Substitutions in an antibody Fv directed at an Actinomycetota methyltransferase

The target was a methyltransferase from Actinomycetota, possibly a single domain of it, with the sequence: MHALRNIHAALVPGGLLVDTQPIGPQPRVRGAGRELGTIDMHEWIETIHAVDKRVVETIAARLFQQTDERTLVIRDTFDDGPQCLETIGTWRGTRVPQPLADRLAATRDQVTVDQQVRLRLLRRGPASA

The starting binder was an antibody Fv with these variable domains: VH: EVQLQESGPSLVKPSQTLSLTCSVTGDSVSRFAWSWIRKFPGNKLEYMGYILQNGGTNYHPSLKSRISITRDTSKNQYYLQLNSVTTEDTATYYCARRRAQYWGQGTSVTVSS VL: DIVLTQSPATLSVTPGDSVSLSCRASQSVSDFLHWYQQKSHESPRLLIKYTSRLESGIPSRFSGSGSGTDFTLSINSVETEDFGMYFCQQSFRKPFTFGGGTKLEIK

A model of the two together, with the target as the first chain:
Amino acid sequence: MHALRNIHAALVPGGLLVDTQPIGPQPRVRGAGRELGTIDMHEWIETIHAVDKRVVETIAARLFQQTDERTLVIRDTFDDGPQCLETIGTWRGTRVPQPLADRLAATRDQVTVDQQVRLRLLRRGPASA
Amino acid sequence: EVQLQESGPSLVKPSQTLSLTCSVTGDSVSRFAWSWIRKFPGNKLEYMGYILQNGGTNYHPSLKSRISITRDTSKNQYYLQLNSVTTEDTATYYCARRRAQYWGQGTSVTVSS
Amino acid sequence: DIVLTQSPATLSVTPGDSVSLSCRASQSVSDFLHWYQQKSHESPRLLIKYTSRLESGIPSRFSGSGSGTDFTLSINSVETEDFGMYFCQQSFRKPFTFGGGTKLEIK
């Protein structure tokens, strides 16, 4: 709640907050023209659930109004499997299943990771926190 | 077509900070990993470090205390900052994609009093 | 750090000769060994990635071989445009490192 109240206070009246978060529990990983496996982001999804509860609270308190929500797939691109492993190993709430890690370690071609991302538009409301 | 272009000073005094910019066209800075590589007099190449898609960095251990690689995704640029330079930092500096399939033209930097 | 030792330091040849350039790693780099060419006043150009994979646009007279610690760049029938510096580079273990280079020059 504190972070959202701080953002509310910092925005001009009628200001817009753009919220984007990965929401897919199993991002798809492809390399060398084939499916290599999926990443496990279920722990991250549980974290987002707590954040979403806080957002709902701010809407009920009229601090924000959600004016739009869209789901889209974004593609992260990596030069090879080891780069992909290094990068996704820094992702919060993310686990790489061992079979996928092994396939990535052996992959010399370009790798893509497709993530389901939610974009929300939150307009600053008139209410005081 | 991906293009990279270095810019910055050609002369820096000892103990100062070297600051270089790499301008990228044809790809997004946020979608790939990008590196700085330098070539010393005598044709010695050093892989200085890189910045990952999520902004994480990796630096050569000998530079770790004085190097910073950052980026500005809105300008599609990434940067090198090298603190406390000495004459031993005189080199041609290149920006490149991490796997080095795309290189900038290089910028010559002399560290001299 | 993994040290890459290139030999010979200089290789003098006549156009049309076939040559091999050596790169030896101080410890295994698996197949994460790449080759670059740098001509005077130019940026390095990637020739071979992952030991033997020819980069797009590179003439087929270039080839790479080896594994682990011993790697070779071969040029079949050297052309006048091939003279310059050649560097190997490993991306197996951080920090990534380059060899000292081999100068290919006209005899």
């Amino acid at each position: 709640m504190h972070a959202l109240r701080n953002i509310h206070a910092a925005l001009v009246p009628g200001g817009l907050l753009v919220d984007t978060q990965p929401i897919g529990p199993q991002p798809r990983v492809r390399g060398a023209g084939r499916e290599l496996g999926t990443i496990d982001m279920h722990e991250w999804i549980e974290t987002i659930h707590a954040v979403d509860k806080r957002v709902v609270e701010t809407i009920a308190a009229r601090l924000f109004q959600q004016t739009d929500e869209r789901t889209l797939v974004i593609r992260d691109t990596f030069d090879d499997g080891p780069q992909c492993l290094e990068t996704i190993g820094t992702w919060r709430g993310t686990r790489v299943p061992q079979p996928l890690a092994d396939r990535l370690a052996a992959t010399r071609d370009q790798v893509t990771v497709d993530q389901q991302v939610r974009l929300r538009l939150l307009r600053r409301g008139p209410a005081s926190a | 077509e991906v293009q990279l272009q270095e810019s910055g000073p050609s002369l820096v005094k000892p103990s100062q900070t070297l600051s270089l910019t790499c301008s990228v066209t044809g790809d997004s800075v946020s979608r790939f990993a990008w590196s700085w590589i330098r070539k010393f007099p005598g044709n010695k190449l050093e892989y200085m470090g890189y910045i990952l898609q999520n902004g994480g960095t990796n630096y050569h251990p000998s530079l770790k205390s004085r190097i910073s690689i950052t980026r500005d995704t809105s300008k599609n640029q990434y940067y090198l900052q090298l603190n406390s330079v000495t004459t031993e930092d005189t080199a041609t500096y290149y920006c490149a994609r991490r796997r080095a399939q795309y290189w900038g033209q290089g910028t010559s930097v002399t560290v001299s009093s | 750090d993994i040290v890459l030792t290139q030999s010979p330091a200089t290789l003098s040849v006549t156009p049309g000769d076939s040559v091999s350039l050596s790169c030896r790693a101080s410890q295994s780099v698996s197949d994460f060994l790449h080759w670059y060419q740098q001509k005077s006043h130019e940026s390095p150009r990637l020739l071979i990635k992952y030991t033997s994979r020819l980069e797009s646009g590179i003439p087929s007279r270039f080839s790479g071989s080896g594994s682990g610690t011993d790697f070779t760049l071969s040029i079949n029938s050297v052309e006048t445009e091939d003279f310059g510096m050649y560097f190997c580079q490993q991306s197996f273990r951080k920090p990534f490192t380059f060899g000292g280079g081999t100068k290919l020059e006209i005899k």

Binder residues carry the prefix H: (heavy) or L: (light) and are numbered sequentially along each chain, while unprefixed residues belong to the target. Every structure and binding outcome described here came from computation rather than experiment.

The site comprised a strand (Ile74 to Phe78), an acidic loop (Asp79 and Asp80), a helical face (Pro82 to Thr90) and further loop residues, including Arg108 to Gln110. In the starting model, the heavy chain met the strand, Asp79 and the helix, while the light chain gathered around Asp80, Pro82, Arg108 and Asp109. Both chains reached Glu86. Each round was compared with the parent sequence, meaning the best design up to that point.

Round 1. The variant H:A33S/L:F32M/L:Y50Q/L:K94Y was predicted to bind worse and was discarded. In the parent sequence, H:Ala33 grazed Gln83, L:Phe32 lay against Pro82 and Arg108, L:Tyr50 hydrogen-bonded to Asp80 while resting on Arg108, and L:Lys94 formed a salt bridge with Glu86. The variant could not be placed with confidence. Removing both rings beside Arg108 and a charge pair was plausibly costly, but no single substitution could be blamed.

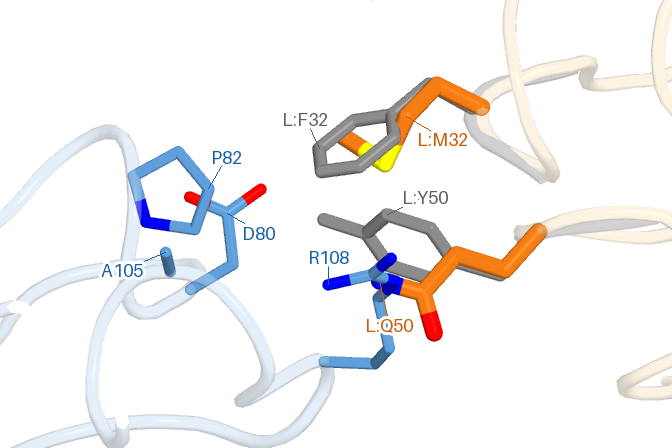
L:F32M/L:Y50Q overlaid on the parent pose near Asp80, Pro82 and Arg108, with old side chains in gray, new ones in orange and target residues in blue. Throughout, dashed lines are the polar contacts of just the one model drawn; a bond that most other predictions lack is treated as absent in the text.

Round 2. With H:Y50N/H:R99Q/L:F32M/L:Y50E, predicted binding was weaker, and the parent sequence stood. The same two light-chain rings were replaced, along with H:Tyr50, which hydrogen-bonded to Glu86, and H:Arg99, which packed against Asp79. No reliable pose emerged. A glutamate near Asp80 may have been repelled, although its effect could not be separated from the others.

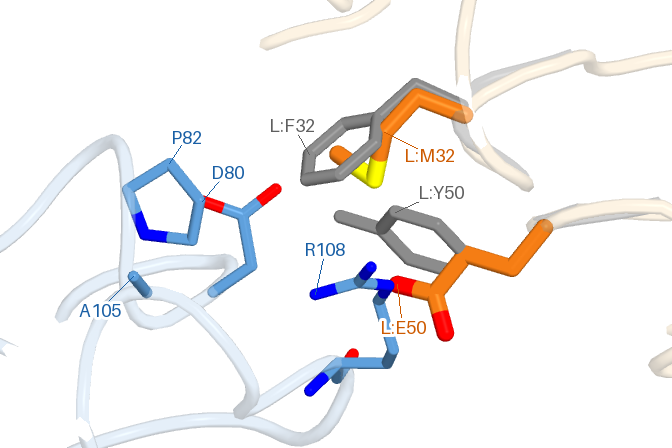
L:F32M/L:Y50E overlaid on the parent pose near Asp80, Pro82 and Arg108.

Round 3. H:N54D was predicted to diminish binding and was not kept. H:Asn54, in CDR-H2, had hydrogen-bonded to Thr90, whereas the aspartate variant had no dependable placement. The two side chains are nearly identical in shape, so the likely cause was the loss of a hydrogen-bond donor or the arrival of negative charge at an already acidic site.

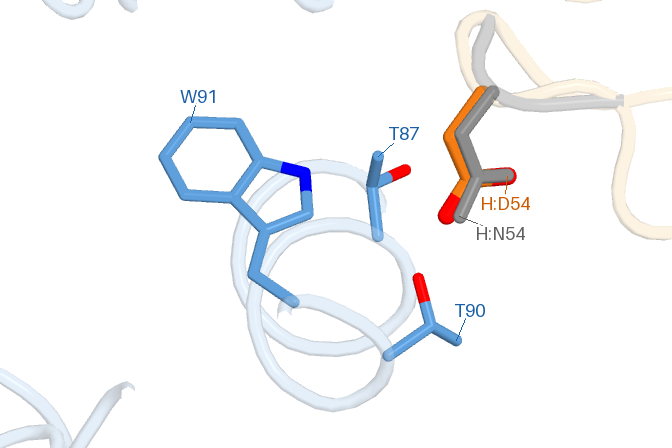
H:N54D overlaid on the parent pose beside Thr87, Thr90 and Trp91.

Round 4. H:R97V left predicted binding about the same, and the parent sequence was retained. H:Arg97, in CDR-H3, had formed a salt bridge with Asp79, while valine made no lasting contact. The packing of H:Phe32 on Thr77 also disappeared. Neither interaction therefore seemed essential, perhaps because exposed charge pairs gain little over interaction with water.

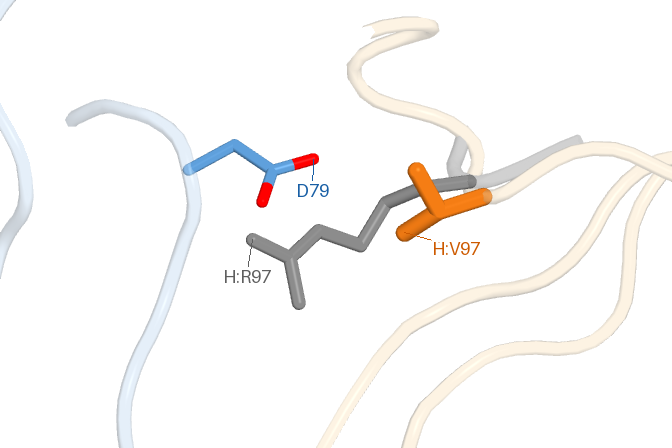
H:R97V shown with Asp79.

Round 5. H:Y50R was inferior by the score and was set aside. The tyrosine had both packed against Glu86 and hydrogen-bonded to it. Arginine might have paired with that carboxylate, yet the model found no convincing arrangement. With H:Arg98 and L:Lys94 already bridging to Glu86, another cation may have been a poor exchange for a rigid, neutral ring.

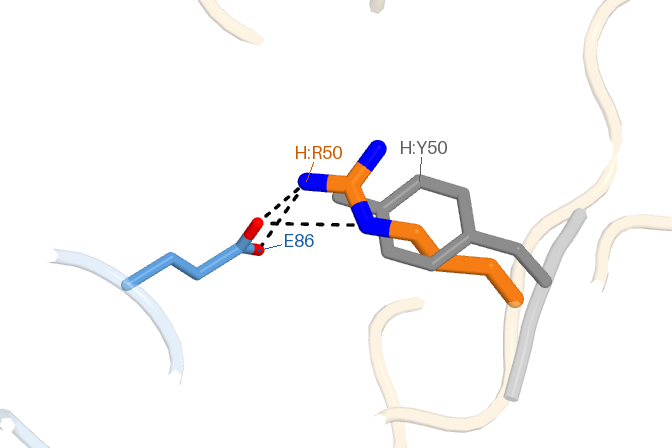
H:Y50R shown with Glu86.

Round 6. The variant H:F32T was about as likely to bind, by the model, and was not adopted. In CDR-H1, phenylalanine packing on Thr77 gave way to a threonine hydrogen bond with Gln83, and H:Gln53 lost its bond to the Thr77 backbone. The gain and losses appeared to offset one another, suggesting that a ring was not required here.

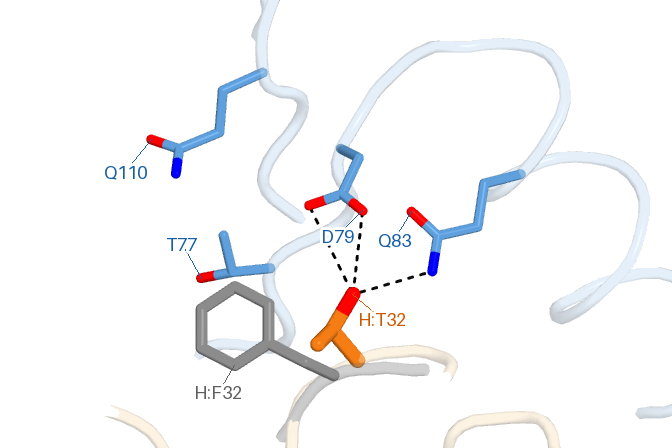
H:F32T shown with Thr77, Asp79, Gln83 and Gln110.

Round 7. Predicted binding was weaker with L:Y50L, which was rejected. Leucine kept some hydrophobic bulk in CDR-L2, but it had neither the hydroxyl that bonded to Asp80 nor a flat face to lay against Arg108. The pose became uncertain, implying that hydrophobicity alone was insufficient.

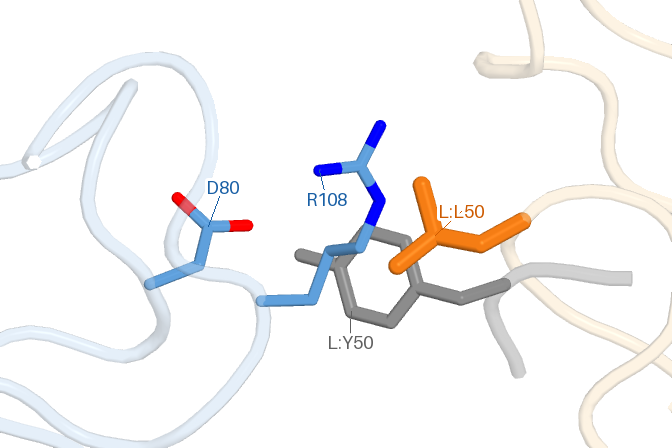
L:Y50L shown with Asp80 and Arg108.

Round 8. H:F32Y was predicted to bind worse, so phenylalanine stayed. The substitution added only a hydroxyl to the ring that lay on Thr77, but the complex could no longer be modelled confidently. The contacts did not explain this, particularly as the polar threonine had been tolerated.

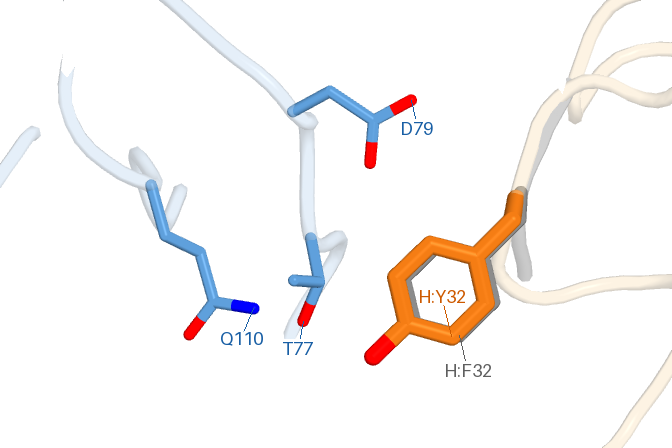
H:F32Y shown with Thr77, Asp79 and Gln110.

Round 9. L:Y50R made the Fv less likely to bind, by the model, and was dropped. No trustworthy pose replaced the one in which tyrosine spanned Asp80 and Arg108. A positive charge would complement the former but repel the latter, which may be why a neutral ring suited the position better.

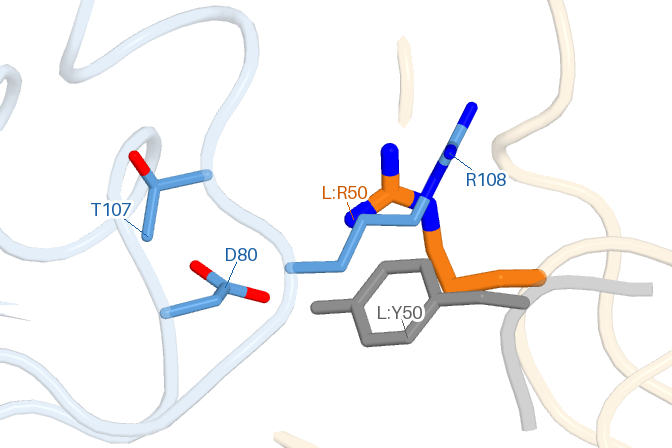
L:Y50R shown with Asp80, Thr107 and Arg108.

Round 10. H:N54S was predicted to boost binding and entered the parent sequence. Serine preserved the hydrogen bond that asparagine had made to Thr90, so no new contact accounted for the gain. Taken with the aspartate result, this suggested a preference for a small, neutral side chain able to donate a hydrogen bond.

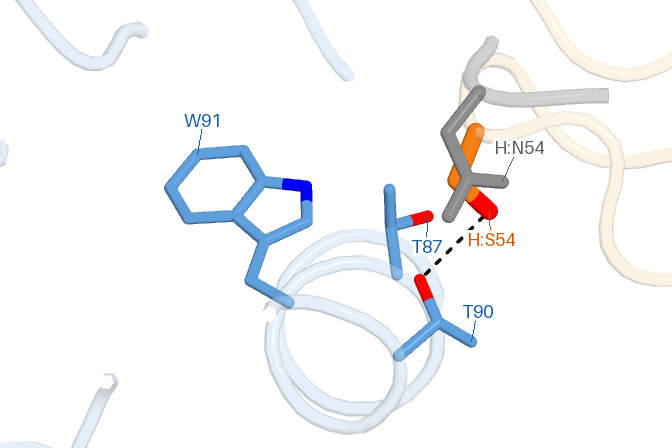
H:N54S shown with Thr87, Thr90 and Trp91.

Round 11. H:Q53H proved inferior by the score to the new parent sequence and was not retained. Glutamine had hydrogen-bonded to the Thr77 backbone and packed on Phe78. Histidine instead bonded to Asp76 and lay against Asp76, Phe78 and Thr87, while H:Phe32 gained a backbone-to-backbone bond with Thr77. These additional contacts did not explain the decline, though the rigid ring may have fitted awkwardly.

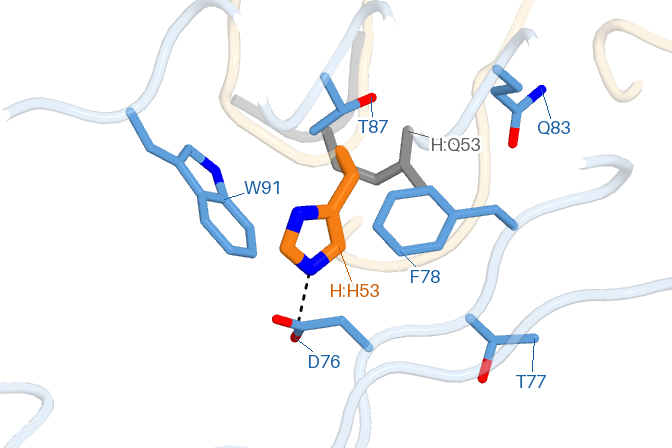
H:Q53H shown with Asp76, Thr77, Phe78 and Thr87.

Round 12. With H:Q53R, predicted binding was far weaker, and glutamine was kept. In place of the contacts with Thr77 and Phe78, there was no credible pose at all. Although Asp76 offered a nearby negative charge, the space between strand and helix was perhaps too confined for side chains bulkier than glutamine.

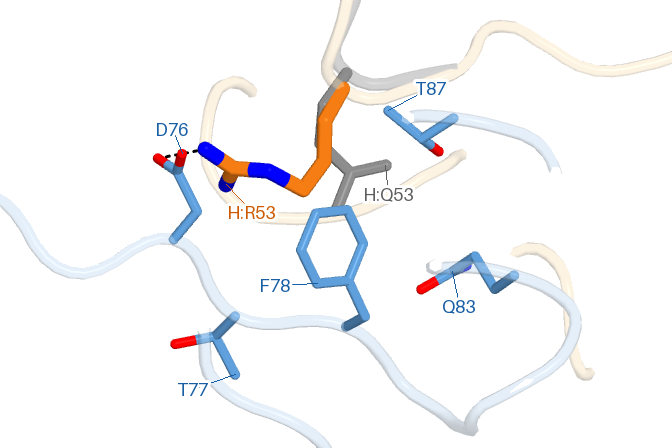
H:Q53R shown with Asp76, Thr77, Phe78 and Thr87.

Round 13. H:R99K made no appreciable difference to predicted binding, and the parent sequence was unchanged. Arginine at this stage packed against Asp79 and hydrogen-bonded to its backbone, and lysine did both as well. Either long, cationic side chain apparently served beside the acidic loop.

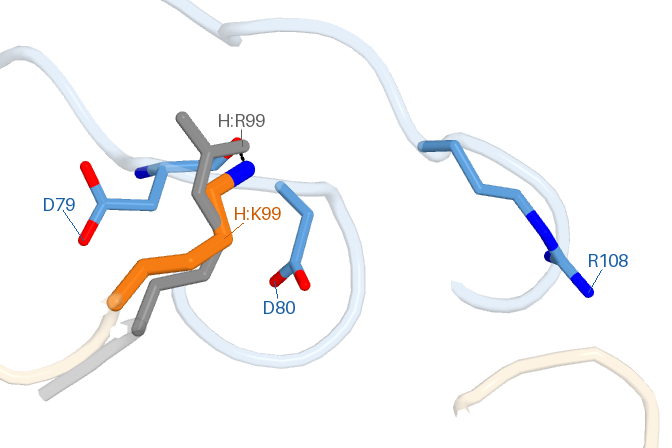
H:R99K shown with Asp79, Asp80 and Arg108.

Round 14. L:Y50Q, now made alone, was predicted to bind far worse and was discarded. The variant lacked a well-defined pose. Glutamine can form hydrogen bonds, but it could not supply the aromatic face that tyrosine presented to Arg108. Together with the leucine and arginine variants, this suggested that the position needed a ring, probably with its hydroxyl for Asp80.

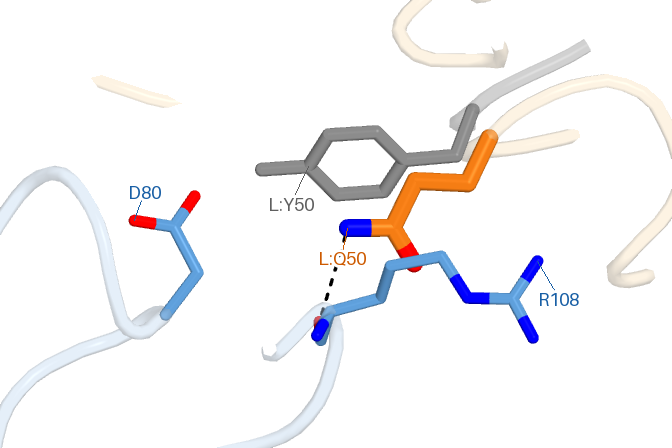
L:Y50Q shown with Asp80 and Arg108.

Round 15. H:R98G was superior by the score and was carried forward. Arginine had packed on Gln83 and formed a salt bridge with Glu86, whereas glycine only brushed Asp79 and Gln83. Elsewhere, H:Arg31 gained a salt bridge with Asp76 and a backbone-to-backbone bond with Thr77. H:Arg97 lost its bridge to Asp79, and H:Arg99 exchanged its earlier contacts with Asp79 for a bond made through its own backbone. Removing a large side chain from CDR-H3 probably allowed the heavy chain to settle closer to the strand.

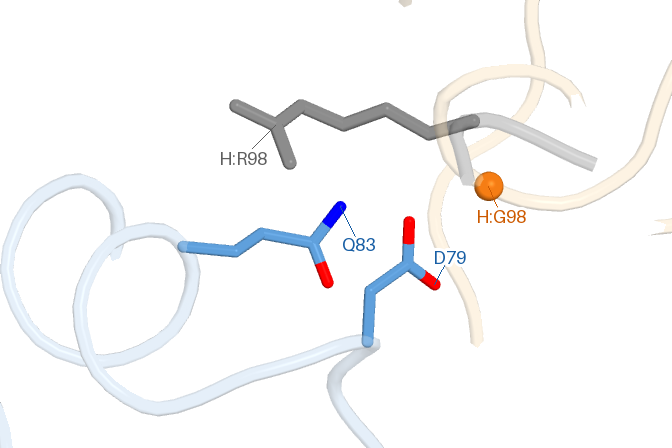
H:R98G beside Asp79 and Gln83, with the earlier binder overlaid on the new pose.

Round 16. The combination H:F32R/H:Q53N/H:G56V/H:A100G was more likely to bind, by the model, and became the parent sequence. H:Arg32 kept the packing on Thr77 and added a hydrogen bond to Gln110. The shorter H:Asn53 traded the bond to the Thr77 backbone for one to Asp76, and it lay against Thr87 as well as Phe78. H:Val56 packed on Thr90, where glycine had made no steady contact, and position H:100 had no stable contact before or after. Each new interaction was a plausible contributor, but none of the substitutions was tested alone.

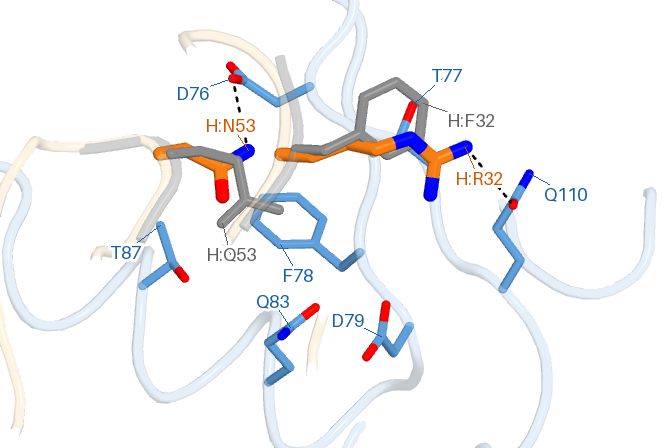
H:Q53N/H:F32R shown with Asp76, Thr77, Phe78, Thr87 and Gln110.

The best design overall combined H:F32R/H:Q53N/H:N54S/H:G56V/H:R98G/H:A100G with the original light chain: VH: EVQLQESGPSLVKPSQTLSLTCSVTGDSVSRRAWSWIRKFPGNKLEYMGYILNSGVTNYHPSLKSRISITRDTSKNQYYLQLNSVTTEDTATYYCARGRGQYWGQGTSVTVSS VL: DIVLTQSPATLSVTPGDSVSLSCRASQSVSDFLHWYQQKSHESPRLLIKYTSRLESGIPSRFSGSGSGTDFTLSINSVETEDFGMYFCQQSFRKPFTFGGGTKLEIK

It was predicted to bind far better than the starting Fv, although its interface was modelled with only moderate confidence. In this model, H:Arg31 also packed on Ile74, and H:Arg99 lay against Gln83 and formed salt bridges with Asp80 and Glu86, taking up contacts that H:Arg98 had once made on the helix.

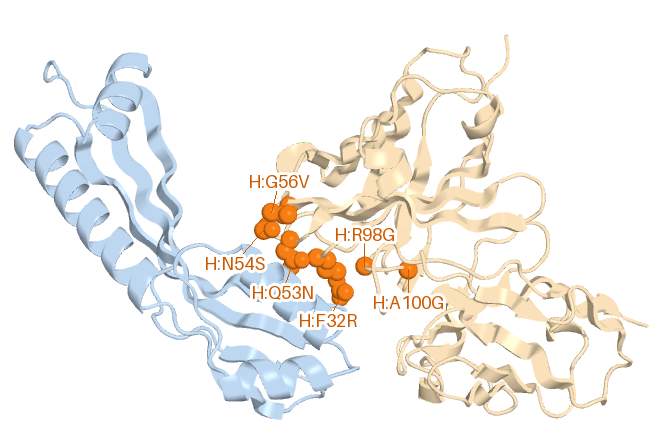
The final complex, with the target in pale blue, the binder in pale orange and side chains that differ from the start as orange spheres.

The predictions favored a binder that met this largely acidic site with neutral rings, compact polar groups and selectively placed cations. The clearest preference was for tyrosine at L:50, spanning Asp80 and Arg108, where leucine, arginine and glutamine all weakened predicted binding. L:Phe32, L:Asp31 and L:Arg53 completed the contacts around Arg108 and Asp109, though none was varied alone. At Glu86, the model preferred tyrosine to arginine at H:50, accompanied by H:Leu52 and the positive charges of L:Lys94 and H:Arg99.

Along the strand and helix, the favored arrangement had H:Arg31 paired with Asp76 and the Thr77 backbone, an amide at H:53 beside Phe78, and a small neutral donor at H:54 for Thr90. Glycine was preferred to arginine at H:98, while H:Arg32 and H:Val56 were supported only as part of a combination. The predictions argued against aspartate at H:54, histidine or arginine at H:53 and tyrosine at H:32. They also gave little reason to pursue salt bridges for their own sake, since the one from H:Arg97 was dispensable and the one from H:Arg98 was lost as predicted binding improved.